Side-chain swaps in a minibinder for a TetR family regulator

The target is a bacterial transcriptional regulator of the TetR family.

Target sequence: MTTQEEKTRRAELITAASRLFKEQGYERTTVRDLAQAVGMQSGSLFYHFRTKEEMLVAVMAAGIGELTDRLEEALAEAKTPLEKLKTVFRVHLDTLLGDDKGALSVLLYEWPSLSDKARTELIKLRDAYERDWQQVLDEAAAAGLVHSDTRLLRKLLLGGLHWTIQWYKADGSSSPKELADRMLELVLKK

Starting binder, 65 residues: MSPELESFLKGYEYYQLYKEIREKLREKGSSKNPEDELKKLLSPEDFKIFKKINPFFSLMEFFYS

Predicted structure:
């Protein structure tokens, strides 16, 4: 098997694991279920992942990576501090509240399933995502758009954005992007 | 106390109980599903409260920890 074939099989396995973990939960999903979903023998899974927990970490890492990639791609197109600020709100809520709950869906239900040791790499990926947020807020504050205590502001804003999963209704009057714009308006300086 | 705040506080309590159950099952080497064990301890109404709020606490632990 070539290196490209290995990457393709690994990506297929991560995709199947993500679906199964969403549909039936981490504990109920067996190594046999995962092998069947991708047409592998169960023993062949060990070439890619040594444990089921390692697969869960890979699924979550892929989701965090997708969120970060979406943000960085969108930020590359933003020209002004205000556009970048709209972008961080929109990308975050669109990912969190989107049709399939996007890249974060497994994390929303299965973070408690990880041991503390397994969480370390995911925390590094989270920190990288939050650094992009922090940089956007710092630039916005320098432009006079938001208050200067941007570390506290980031915590306040992300907490508020996360809470939307409890009350947001997909068939309501606002799309995730519209809601993101409305929530940003509440914190812009006048 | 508003019904919304009461539900939130119950959800937090049940999330902590869920984590306790998970830890005990891990210590015993049990293959039981922690969520199924929690379901046995709660009324159907209270289990719905847990399921509704669980994603929020899971997400907050990811971002807060």

All structures here, and the direction of every change in binding, are computed predictions that no measurement has confirmed.

What does D36T, in the binder's second helix, do to the starting design? The variant is predicted to bind more weakly. D36 forms a salt bridge with the target's R28, and with threonine there the complex can no longer be modelled reliably. Losing the negative charge opposite that arginine is the likely cause. The starting design remains the running best.

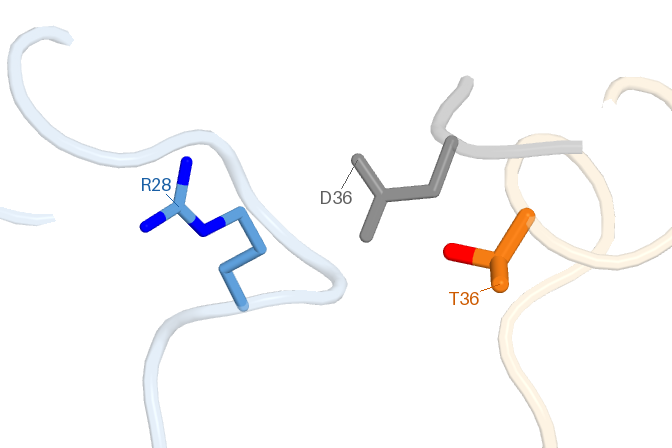
D36T beside the target's R28, with the old side chain gray, the new one orange and target residues blue. In every panel, a dashed line is a polar contact in that particular model; the description keeps to bonds found in a majority of the models.

How does L25K, in the first helix, fare? Predicted binding is essentially unchanged. L25 has no lasting contact with the target, while the lysine forms a salt bridge with the target's E27. Exposed charge pairs compete with water, which may be why this one adds so little. The swap is not kept.

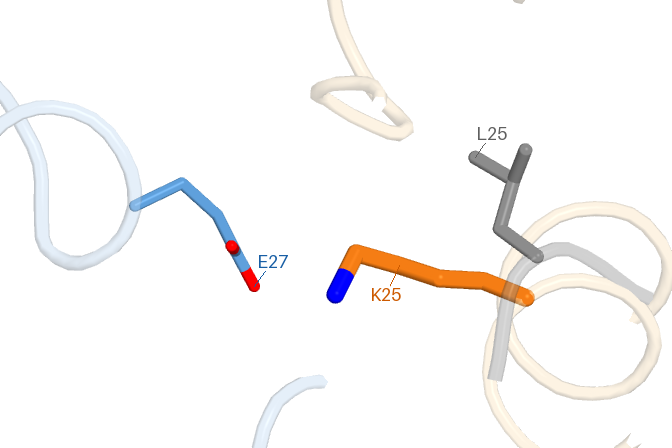
L25K and the target's E27.

What about R22H+L25K, both in the first helix? This variant is predicted to bind more tightly and becomes the running best. R22 forms a salt bridge with the target's E27 and hydrogen bonds with its P112 backbone and S113. H22 gives these up but still rests against P112 and S113, and K25 takes over the pairing with E27. The binder's R26 now reaches the target's S115 and bonds to the backbone of S113 and L114, while the binder's S58 loses a bond to the target's L107 backbone. Since L25K alone does little, the gain appears to need R22H, by itself or in partnership with the lysine.

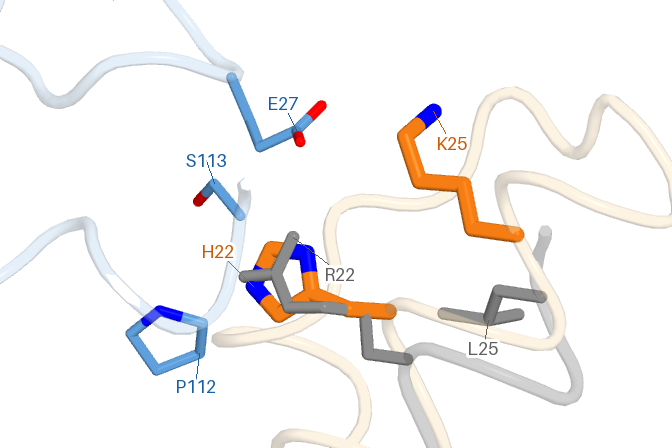
R22H+L25K with the target's E27, P112 and S113.

What is the effect of Y15L+N54W, in the first and third helices? The predicted effect is negative, and neither swap is kept. In the running best, Y15 lies against the target's P112, and N54 only grazes its L108, Y109 and P112. The variant yields no dependable model of the complex. Tryptophan may crowd that patch, or leucine may cover P112 less well, but this variant cannot separate the two.

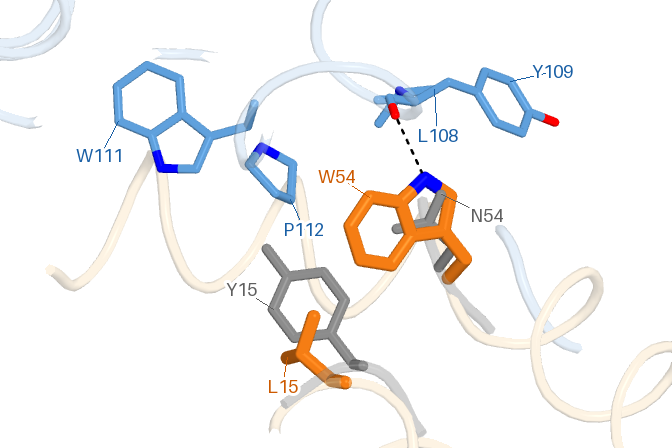
Y15L+N54W near the target's L108, Y109, W111 and P112.

How does P34R, in the second helix, compare with the running best? It is predicted to bind more weakly and is dropped. P34 sits against the target's E27. Arginine keeps that contact and adds a salt bridge and a hydrogen bond through its own backbone, while the binder's N54 gains a bond to the target's Y109 backbone. These contacts do not explain the loss. Perhaps the rigid proline helps set the local shape of the binder.

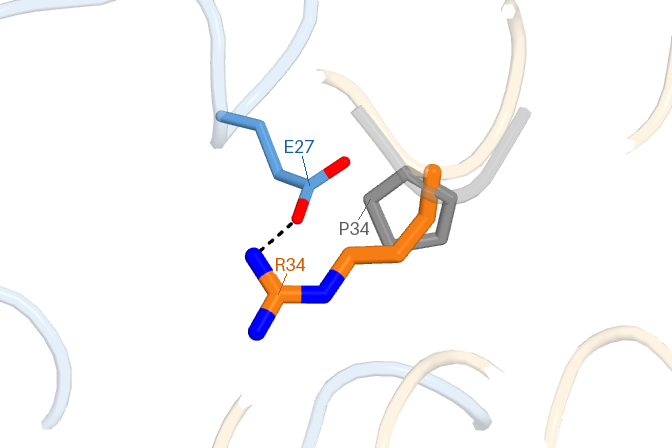
P34R and the target's E27.

Does E4Q, early in the first helix, make a difference? Predicted binding stays about level. Neither glutamate nor glutamine makes a stable contact with the target, so the charge removed here probably has little bearing on the interface. The running best keeps E4.

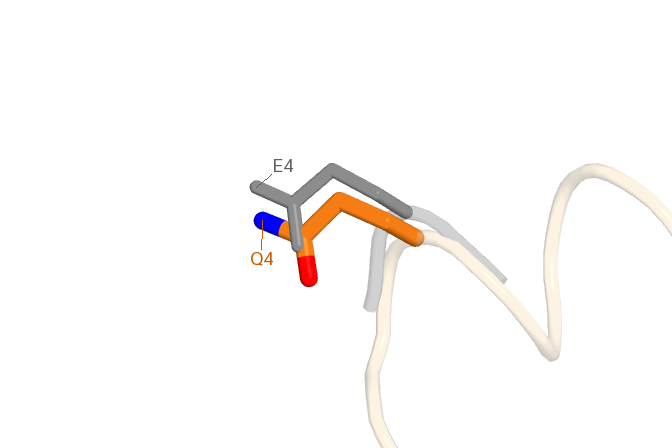
E4Q, with no target residue near enough to be drawn.

What happens with H22N? The predicted effect is neutral, and H22 stays. Histidine touches the target's P112 and S113, whereas asparagine touches only P112. The ring and its contact with S113 therefore seem dispensable, at least when another small, uncharged polar residue takes the place.

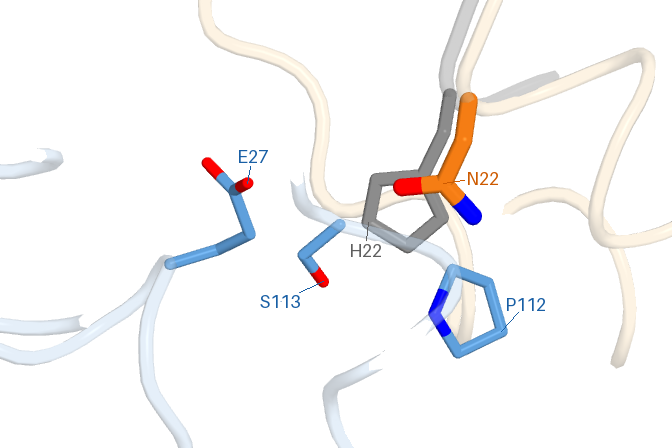
H22N with the target's E27, P112 and S113.

How does Y15L do on its own? The variant is predicted to bind about as well as the running best and is not adopted. Leucine lies against the target's P112 just as tyrosine does. Elsewhere, the binder's S58 loses its contacts with the target's L108, and the binder's F62 shifts from the target's L122 to I123. A nonpolar side chain seems sufficient at position 15, which points to N54W, alone or in combination, as the trouble in the earlier pair.

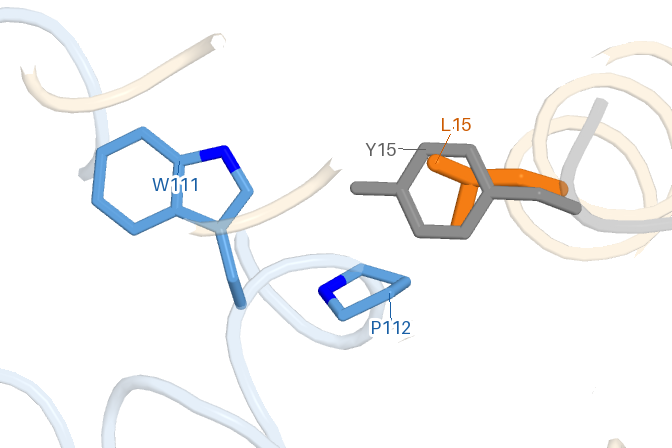
Y15L beside the target's W111 and P112.

What comes of Y18H+S58V, in the first and third helices? Predicted binding hardly moves, so neither is carried forward. H18 preserves the tyrosine's contact with the target's P112. V58 still meets the target's L108 and W111, but has no hydroxyl to bond to the L108 backbone. The binder's H22 and R26 gain bonds to the P112 backbone, while R26 loses those to the target's S113 and L114, and the binder's Y15 comes away from P112. The gains and losses may simply cancel.

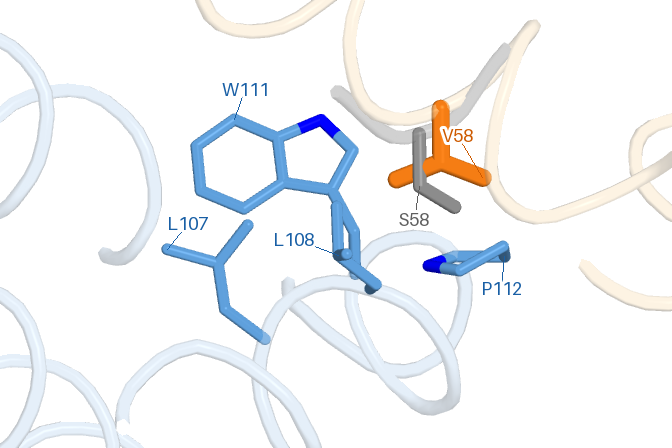
S58V among the target's L107, L108, W111 and P112.

And H22E+E61F, also in the first and third helices? This variant is predicted to bind far more weakly and is discarded. Beforehand, H22 contacts the target's P112 and S113, and E61 lies against its W111. Afterwards, the binder cannot be placed on the target with any certainty. A glutamate at 22 could be repelled by the target's nearby E27, and phenylalanine might fit poorly beside W111, but neither swap can be singled out.

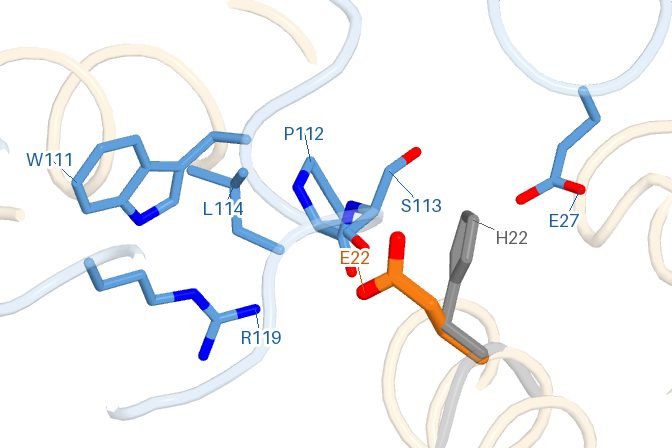
H22E, overlaid on the earlier design's pose, with the target's E27, W111, P112, S113, L114 and R119.

What does M60Q do in the third helix? Its predicted effect is positive, and it joins the running best. Methionine only brushes the target's H162, whereas glutamine hydrogen bonds to it. The two side chains are similar in length, so the benefit plausibly comes from offering the histidine a polar partner without adding bulk.

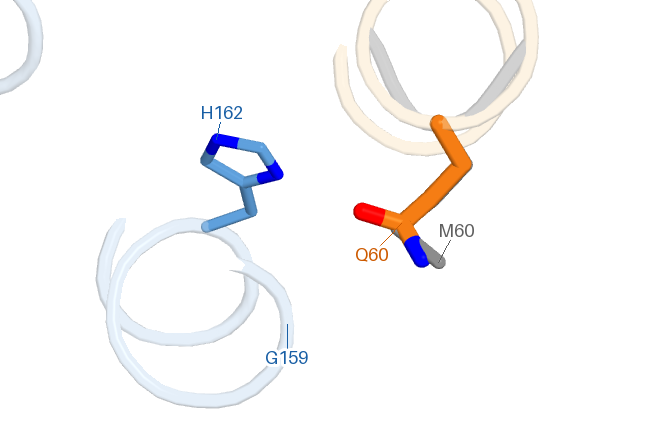
M60Q with the target's G159 and H162.

How does N54G+E61T, both in the third helix, turn out? Weaker binding is predicted, and the running best stands. N54 is in faint contact with the target's L108, Y109 and P112, and glycine retains only the touch on L108. T61 still meets the target's W111, as E61 does. Both swaps shorten a side chain and bring in a residue less suited to a helix, so either or both could be responsible.

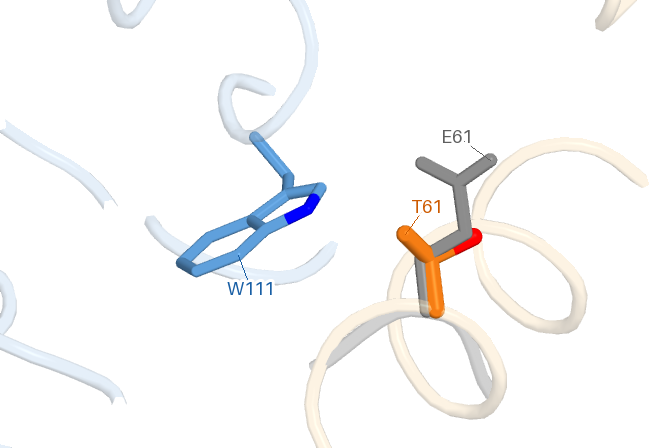
E61T and the target's W111.

What follows from K19E, in the first helix? The predicted effect is strongly negative, and K19 stays. The lysine makes only a glancing contact with the target's P112, yet the variant gives no trustworthy bound arrangement. So slight a contact does not account for the result. Reversing the charge may upset the electrostatics of this face or of the binder itself.

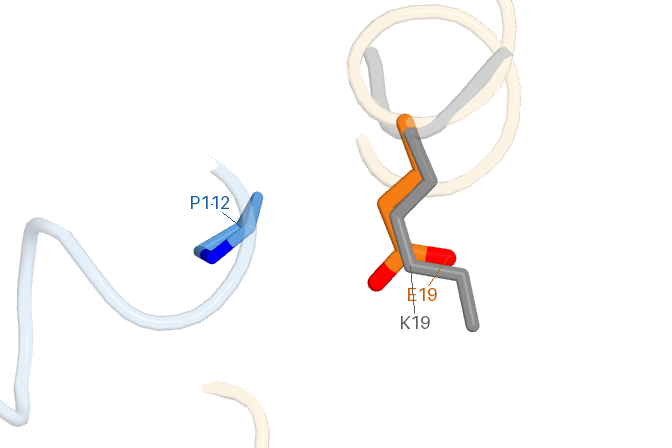
K19E, overlaid on the earlier design's pose, with the target's P112.

How does F56E, in the third helix, affect the complex? The variant is predicted to bind more weakly and is set aside. F56 nestles against the target's H162, W163, I165 and Q166, while glutamate reaches only W163 and Q166. The binder's Q60 also loses its bond to H162, and its F62 loses touch with the target's L122. A charged group is probably a poor substitute for a broad nonpolar ring on this partly aromatic surface.

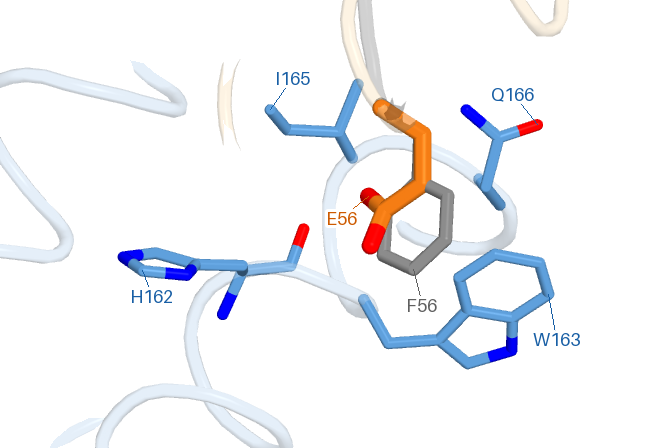
F56E with the target's H162, W163, I165 and Q166.

What about N54I? Tighter binding is predicted, and the swap enters the running best. Where asparagine skims the target's L108, Y109 and P112, isoleucine settles against Y109. This apparently outweighs the contacts lost between the binder's F56 and the target's I165, and between the binder's F62 and the target's L122. A medium-sized nonpolar side chain seems to suit the tyrosine ring. That would also fit the weaker predictions with tryptophan and glycine here, although each came with a second swap.

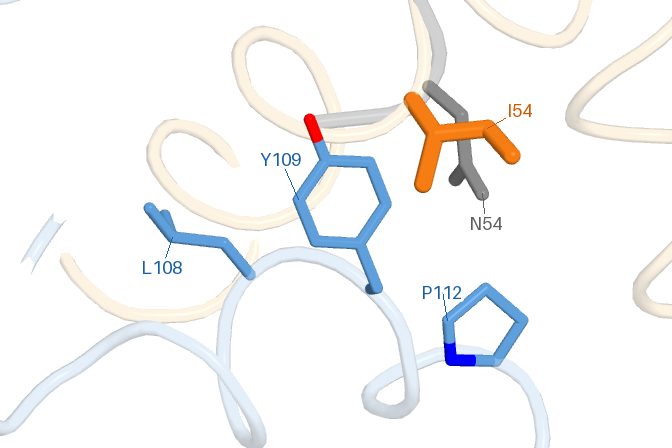
N54I near the target's L108, Y109 and P112.

What does the neighbouring swap I53G do? This variant is predicted to bind more tightly and becomes the running best. I53 leans on the target's Q166, whereas glycine makes no sustained contact, and the binder's Y64 also stops resting against the target's K155. Lost contacts do not explain a gain. One possibility is that removing the branched side chain lets the third helix seat itself more comfortably.

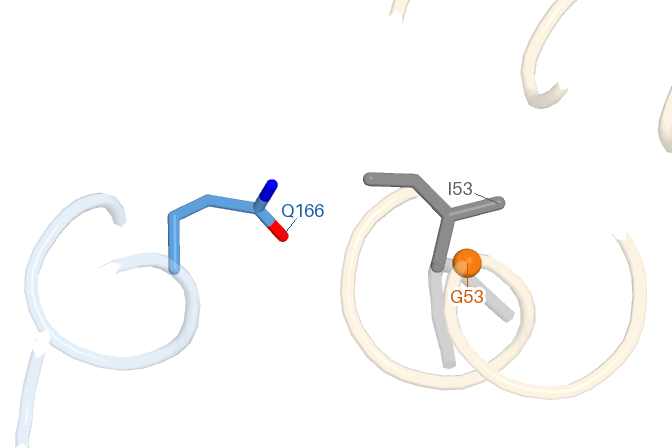
I53G and the target's Q166.

How does F8M, in the first helix, compare? No real change in binding is predicted, and F8 is retained. Both phenylalanine and methionine lie against the target's W163, which suggests that the position needs only a sizeable nonpolar side chain, aromatic or not.

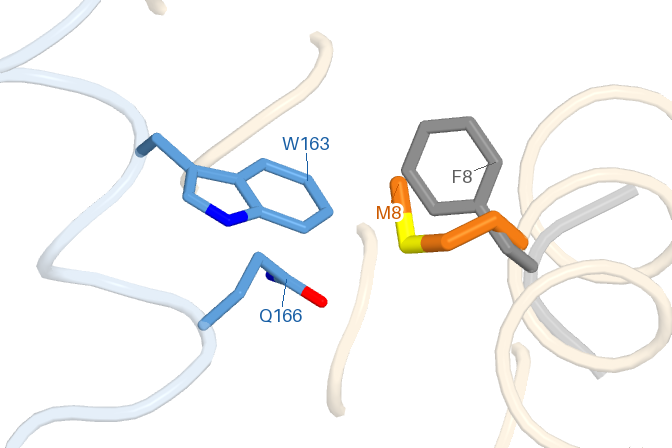
F8M with the target's W163 and Q166.

The best design overall carries R22H+L25K+I53G+N54I+M60Q. It is predicted to bind far more tightly than the starting design, and its interface is modelled with confidence.

Final binder sequence: MSPELESFLKGYEYYQLYKEIHEKKREKGSSKNPEDELKKLLSPEDFKIFKKGIPFFSLQEFFYS

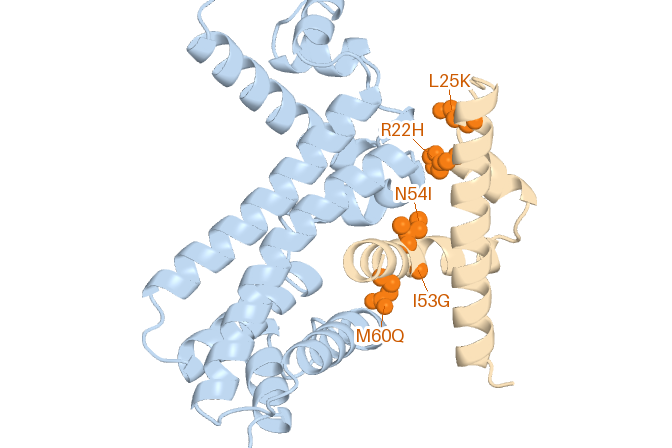
The whole final complex, with the target pale blue, the binder pale orange and the side chains that differ from the start as orange spheres.

The predictions favor a binder whose third helix presents nonpolar side chains to the target. The binder's F56 covers the target's H162, W163 and Q166, and its I54 and P55 meet Y109. The binder's L59, F62 and F63, though never swapped, lie against a broad surface that includes the target's L96, L107, L108, W111 and Y129. Nearby, glycine is favored over isoleucine at binder position 53, and glutamine over methionine at 60, although the hydrogen bond from Q60 is not evident in the final model.

In the first helix, the predictions accept aromatic or aliphatic side chains at 8 and 15, facing the target's W163 and P112. They favor histidine or asparagine at 22, together with a lysine at 25 to pair with the target's E27. In the second helix, they favor keeping P34, and an aspartate at 36 opposite the target's R28.

The predictions argue against glutamate at binder positions 19 and 56, arginine at 34 and threonine at 36. Less firmly, because the swaps came in pairs, they discourage tryptophan or glycine at 54, glutamate at 22, and phenylalanine or threonine at 61. An extra salt bridge alone is no assurance of tighter predicted binding to this target.